Edits to a nanobody designed against a HicB family protein

The target was a HicB family protein from Eubacteriales.

Target sequence: MKYVYPVIFTQTADCVLVDVPVLDIQTEGTDMADAISMARDSIGLKGITLEDQGLEIPKPTKDIKKESNFSSEGDSLVSFVDIDFSDYRRMIDNRTVRKNVTLPSWLNYKAEQANVNFSKILQDGLISYLGLEQHH

Starting nanobody, numbered sequentially along the chain: QVQLQESGGGLVQAGGSLRLSCAGSGRTISGYNMAWFRQAPGKEREFVSSILRLSGATVYRDSVKGRFTIARDNAANAVYLQMNSLKPEDTAVYYCAALTGGGLPLYWGQGTQVTVSS

Modelled complex:
């Protein structure tokens, strides 16, 4: 289940827009590296979602059809992004994992007084720090 | 958590216009790509339009291009869908959604009914 999809990247002044025509995906990244990551994540997510619905994942085409949705926004290039849908599915497994952490005593006291959900705050903090708000 | 609430739906004659609003609460919506979806009775929910969080770039379903306009107002913590030249086939419940970067809806509104009569 490893595929290579053509992806249209459009550089604007502030970001890089992403268009994956075969899968009808439109997203963006803060720079080219982030845009490539967003493209791979979007492709993987779209593909496993289609599989879970019992649908066939559209195969990569030889042709880049049509202009990008973003062709007027800046300079575009076509590149290719690889994905292994089985590996992607394993990577995004949402099963919880136990982690042991240590907090300063004063912070733990304040958090307990506020009846804080430690796991939720940790998860939200990690998602924010890693720039993964797009996934969950 | 983001909570989303749509408003502005109703009954309108073909050729008419409606403006849908999607108000966010709990957290700001500025951190999300935002989208409108619609679902007619007996059909799958389908994409209508989206607006990207960084650039403000917009995407439209082909059947609504030129008739619908999505806009975001971060100060009001809201997204809008201006629907012009409405057709009976636009009749559906319209949903606002906050999306992952990959386009997966994370949060949905409750929906607002749009009915376009001949």
């Amino acid at each position: 289940m490893k595929y290579v999809y053509p992806v249209i990247f459009t550089q604007t002044a502030d970001c890089v827009l992403v268009d994956v025509p075969v899968l009808d995906i439109q997203t963006e990244g803060t720079d080219m590296a982030d845009a490539i990551s967003m493209a791979r994540d979007s492709i993987g997510l779209k593909g496993i979602t289609l599989e879970d619905q019992g649908l066939e994942i559209p195969k990569p085409t030889k042709d880049i059809k049509k202009e990008s949705n973003f062709s007027s926004e800046g300079d575009s290039l076509v590149s290719f992004v690889d994905i292994d849908f089985s590996d992607y599915r394993r990577m995004i497994d949402n099963r919880t994992v136990r982690k042991n952490v240590t907090l300063p005593s004063w912070l733990n006291y304040k958090a307990e007084q506020a009846n804080v959900n430690f796991s939720k705050i940790l998860q939200d903090g990690l998602i924010s720090y890693l720039g993964l708000e797009q996934h969950h | 958590q983001v909570q989303l609430q749509e408003s502005g739906g109703g009954l309108v004659q073909a050729g008419g216009s409606l403006r849908l609003s999607c108000a966010g609460s709990g957290r700001t919506i500025s951190g999300y790509n935002m989208a409108w979806f619609r679902q007619a009775p007996g059909k799958e929910r389908e994409f209508v339009s989206s607006i990207l969080r960084l650039s403000g770039a917009t995407v439209y379903r082909d059947s609504v291009k030129g008739r619908f306009t999505i806009a975001r107002d971060n100060a009001a913590n809201a997204v809008y869908l201006q629907m012009n030249s409405l057709k009976p086939e636009d009749t559906a419940v319209y949903y606002c959604a906050a999306l992952t970067g990959g386009g997966l809806p994370l949060y949905w509104g409750q929906g607002t009914q749009v009915t376009v009569s001949s």

All structures and binding outcomes were predictions drawn from computed models of the interface, and none was measured.

(1) The first edit considered, V59Q, tended to leave predicted binding alone. The binder's Val59, in CDR2, had rested against target Gln26 and Phe70, whereas glutamine kept only the contact with Gln26. Losing the aromatic neighbor appeared to cost little at this position. The starting sequence remained the working design.

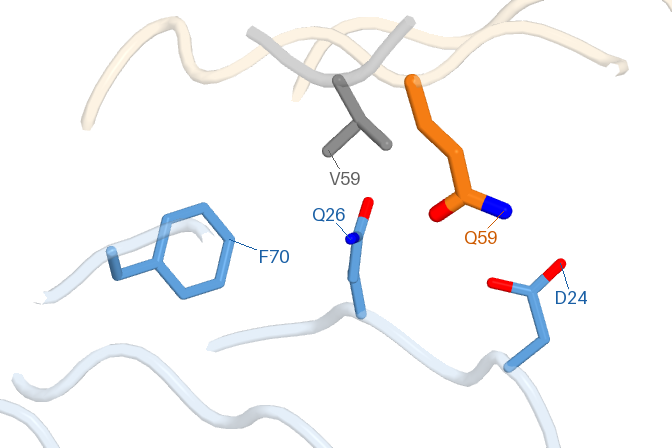
V59Q near target Asp24, Gln26 and Phe70, with the old side chain in gray, the new one in orange and target residues in blue. Only one of the repeated predictions is pictured each time, with dashes for its possible hydrogen bonds; the discussion ignores those that don't recur across predictions.

(2) In simulations of the complex, the G101R design was predicted to bind about as favorably as the working design. The backbone of Gly101, in the binder's CDR3, had hydrogen-bonded to target Thr27 and Ser42. In a shifted pose, arginine kept the Thr27 bond, lost the Ser42 bond, formed a salt bridge with target Asp34 and lay against Met38. The gains and the loss may have offset each other, and the edit was not kept.

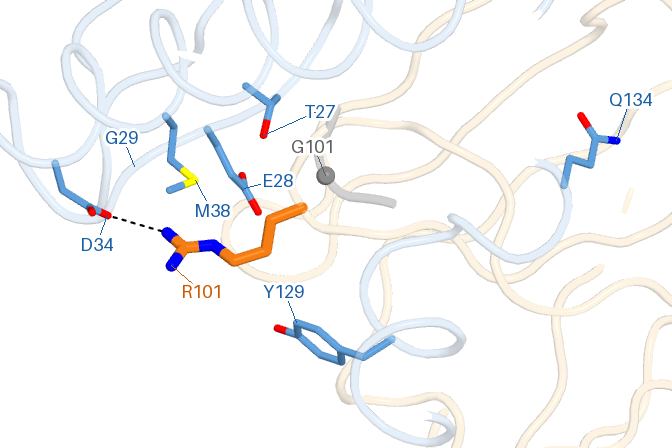
G101R with nearby target residues, including Thr27, Asp34 and Met38.

(3) L52G was predicted to render the binder far less potent at binding the target. Leu52, in CDR2, had packed against target Thr27 and Glu28, and with glycine there the binder could not be placed reliably. Removing the side chain probably took away needed packing and may also have loosened the loop. Leu52 was retained.

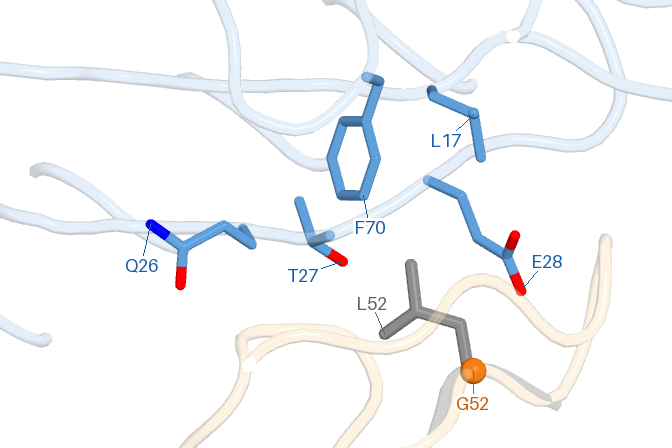
L52G laid onto the earlier design's pose, with target Gln26, Thr27 and Glu28 among the residues drawn.

(4) With L52D, the binder was expected to bind far less tightly. Again, no dependable pose emerged. Aspartate is close to leucine in size, but it would put a negative charge beside target Glu28 in place of a nonpolar surface. Together with the glycine result, this suggested that leucine's hydrophobic bulk mattered, and the edit was discarded.

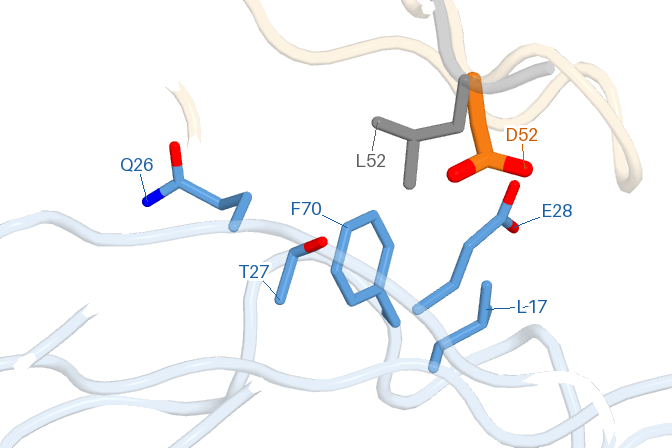
L52D laid onto the earlier design's pose, near target Leu17, Gln26, Thr27, Glu28 and Phe70.

(5) Next came S55D, which greatly worsened predicted binding. The binder's Ser55, in CDR2, had hydrogen-bonded to target Glu28 through both backbone and side chain. The edited design's placement was too uncertain to give contacts. Aspartate lacks serine's hydroxyl donor and would face another carboxylate, so it plausibly turned a favorable pairing into a repulsive one. Ser55 stayed.

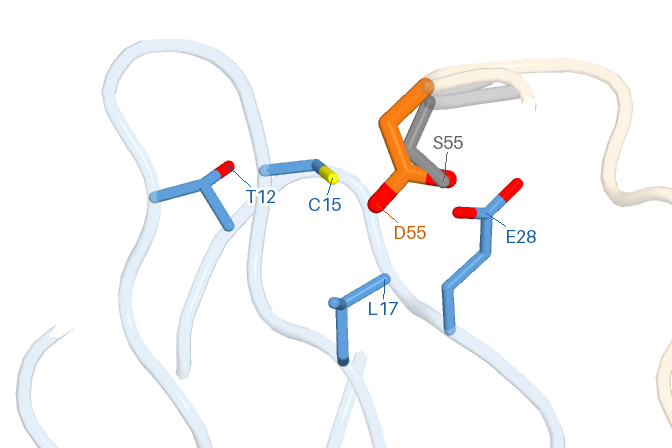
S55D superimposed on the earlier design's pose, beside target Thr12, Cys15, Leu17 and Glu28.

(6) In complex with the target, the T100D design was computed to bind more favorably than the working design. Thr100, in the binder's CDR3, had only grazed target Leu45 and His136, and aspartate made no persistent contact with the target. The pose shifted, but the residue's own contacts did not explain the gain. This became the working design.

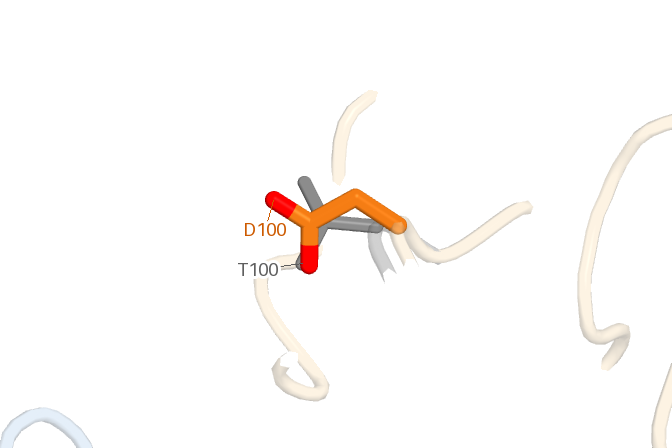
T100D with the old binder laid onto the new pose and no target residue close enough to be drawn.

(7) G101E was predicted to make the binder more potent than the working design. The backbone hydrogen bond at this position moved from target Thr27 to Ser42 as the pose changed, and the glutamate sat near the like-charged target Asp41. Elsewhere, binder Ala57 gained packing against target Leu17, and binder Val59 against Asn69 and Phe70. Binder Leu54 lost contact with target Cys15 and Gly29, and binder Gly102 lost its backbone bond to Ser42. The new seating may have outweighed these losses and the repulsion. G101E was carried forward with T100D.

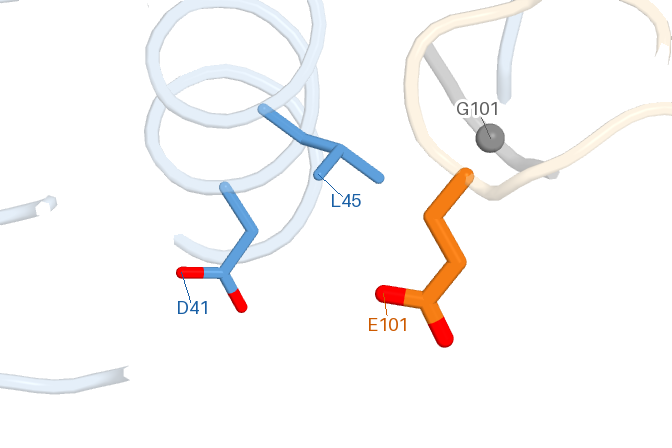
G101E near target Asp41 and Leu45, with the old binder laid onto the new pose.

(8) The edit V59I tended to leave computed binding unchanged. Isoleucine met the same target residues as valine: Gln26, Asn69 and Phe70. The site appeared to accommodate an extra carbon without rewarding it, and the working design kept Val59.

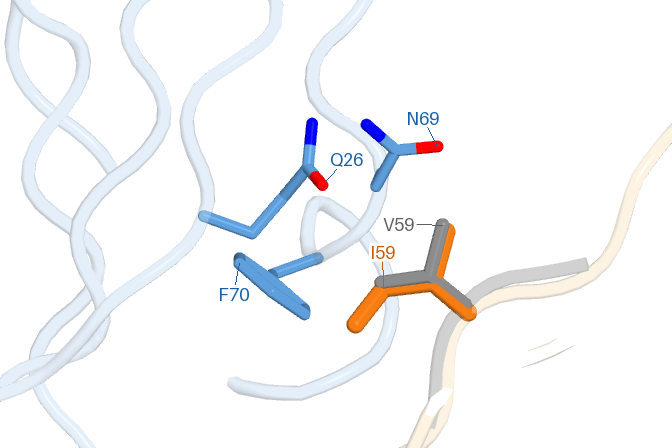
V59I beside target Gln26, Asn69 and Phe70.

(9) In the simulated complex, the G102H design was predicted to bind far less favorably than the working design. Gly102, in the binder's CDR3, had lightly brushed target Ile25, Ser42, Leu45 and Lys46. Histidine lay against Met38, Asp41 and Leu45 on the target helix, and the binder moved. Its Glu101 exchanged the Ser42 backbone bond for one to Thr27 and reached Met38, while its Val59 and Asp100 lost target Asn69 and Leu45, respectively. The ring seemed to fit only by displacing the binder, and the edit was dropped.

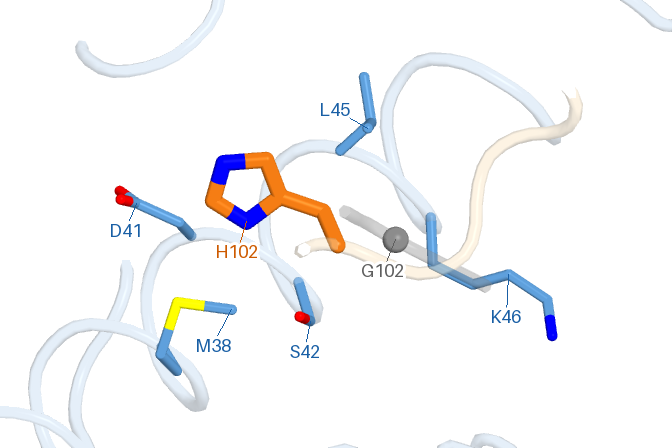
G102H with target Met38, Asp41, Ser42, Leu45 and Lys46.

(10) G102Y was computed to leave the binder much less potent than the working design. Tyrosine contacted target Met38, Asp41, Ser42 and Leu45, with a hydrogen bond to Asp41 and a backbone bond to Ser42, and binder Leu104 also reached Leu45. However, the pose shifted, and binder Val59, Asp100 and Glu101 lost the same contacts as with histidine. The new interactions apparently did not make up for the disturbance, so glycine was retained.

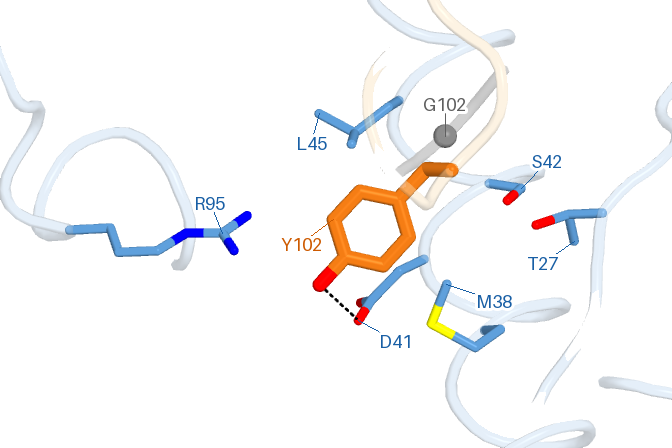
G102Y with the old binder laid onto the new pose, near target residues including Met38, Asp41, Ser42 and Leu45.

(11) With L104K, binding was expected to be much weaker. Leu104, in the binder's CDR3, had leaned on Lys46 and Thr49 of the target helix, and lysine kept only Thr49. Leucine can pack along the nonpolar stem of target Lys46, whereas a second lysine would probably be repelled by its charge. The edit was not adopted.

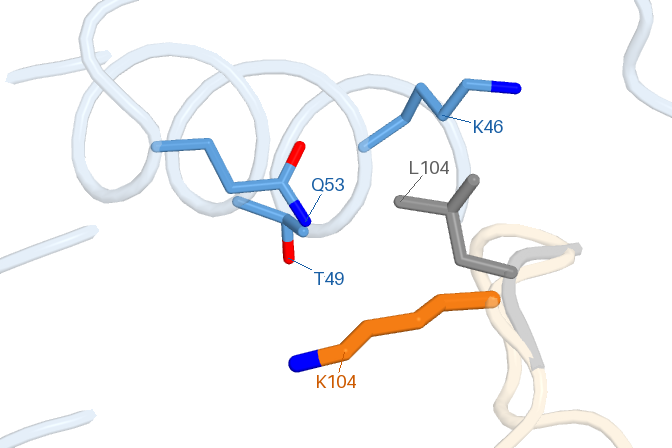
L104K beside target Lys46, Thr49 and Gln53.

(12) The next edit considered, G102T, sharply worsened modeled binding. Threonine pressed against target Asp41, Ser42 and Leu45 in an altered pose. Binder Glu101 again traded Ser42 for Thr27 and Met38, while binder Asp100 lost target Leu45 and binder Leu104 lost target Lys46. Because even this modest side chain moved the binder, position 102 probably needed glycine's small size or backbone freedom. The working design was unchanged.

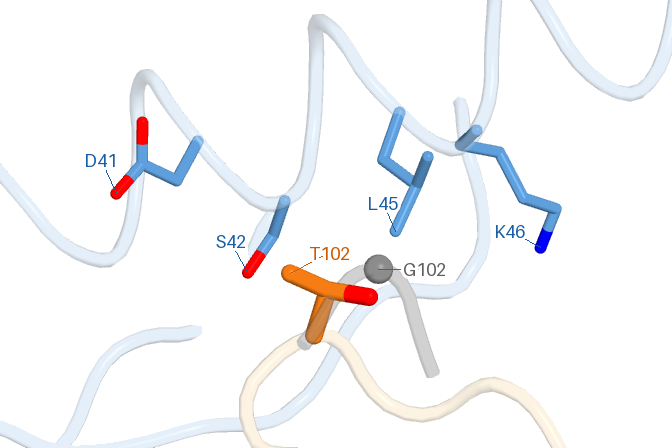
G102T with target Asp41, Ser42, Leu45 and Lys46.

(13) In simulations, the design combining L54R and E101N was predicted to bind more favorably than the working design. In CDR2, Arg54 preserved leucine's packing and backbone bond with target Glu28 and added contact with Thr30, although binder Arg53 lost its backbone bond to Glu28. In CDR3, Asn101 kept the backbone bond to target Ser42 while removing the negative charge near Asp41. Either edit could have suited these acidic surroundings, but neither was tried alone, so the gain could not be assigned. Both were carried forward.

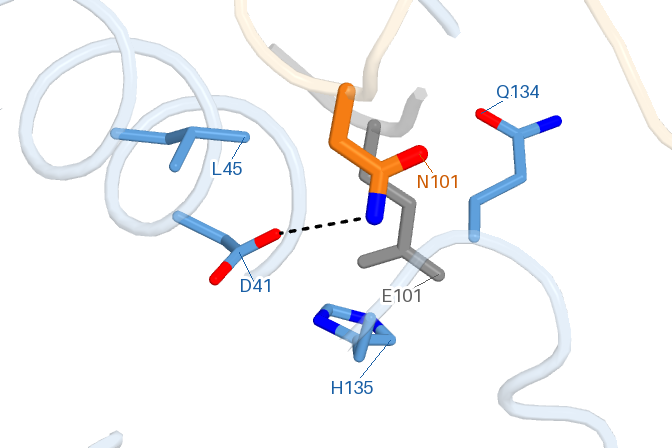
E101N near target Asp41, Leu45, Gln134 and His135.

(14) G31T was predicted to leave the binder about as potent as the working design. Neither glycine nor threonine at this CDR1 position held a lasting contact with the target, consistent with a site outside the interface. The edit was not kept.

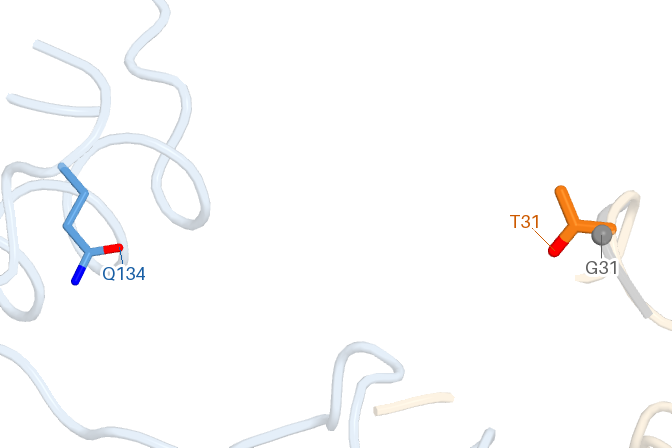
G31T with target Gln134.

(15) With A57D and D100V together, the binder was expected to bind far less tightly. Binder Ala57 had sat against target Leu17 and Phe70, and binder Asp100 by this stage lay against target Leu45. The edited design yielded no trustworthy pose. A charge placed against the nonpolar Leu17 and Phe70 was a plausible cause, but so was the loss of the previously favorable Asp100, and the two were not separated. Neither edit was kept.

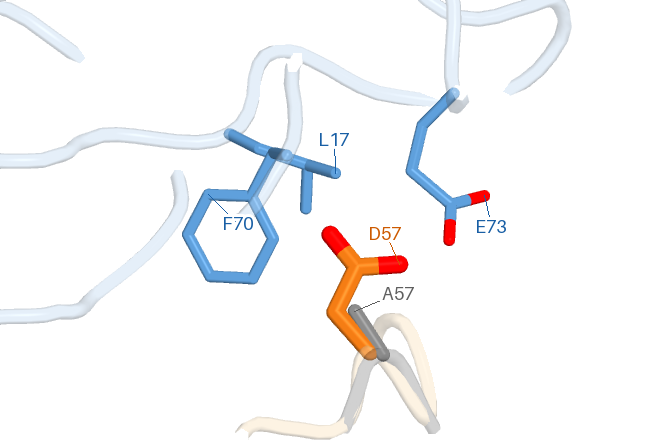
A57D laid onto the earlier design's pose, near target Leu17, Phe70 and Glu73.

The best design overall was design 13, which differed from the start by L54R, T100D and G101N. It was predicted to bind far better than the starting nanobody, and its interface was modeled with confidence.

Final sequence: QVQLQESGGGLVQAGGSLRLSCAGSGRTISGYNMAWFRQAPGKEREFVSSILRRSGATVYRDSVKGRFTIARDNAANAVYLQMNSLKPEDTAVYYCAALDNGGLPLYWGQGTQVTVSS

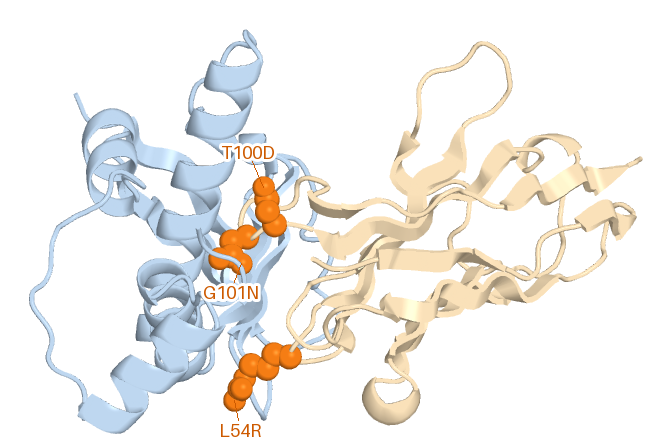
The whole final complex, with the target in pale blue, the binder in pale orange and the side chains that differ from the start as orange spheres.

The predictions favored a binder that set CDR2 against the target strand from Gln26 to Glu28. Binder position 52 called for a hydrophobic side chain such as leucine, and position 55 for a small hydrogen-bond donor such as serine facing target Glu28. Aspartate at either position, or glycine at 52, was strongly disfavored. Binder Arg54 held a backbone bond to Glu28 and reached Thr30, although its benefit was seen only alongside Asn101. Binder Ala57 and Val59 covered the patch around target Phe70. Position 59 tolerated glutamine or isoleucine, while a small nonpolar residue remained the safer choice at 57, where aspartate was tried only in a pair.

Against the target helix, the predictions favored a CDR3 with aspartate at 100, a backbone bond from 101 to target Ser42, glycine at 102, and leucine at 104 beside target Lys46 and Thr49. Both glutamate and asparagine at 101 supplied that bond, with the neutral residue present in the best design. The edits to avoid in this loop were lysine at 104 and any of the tested side chains at 102, which added local contacts but shifted the pose and greatly weakened predicted binding.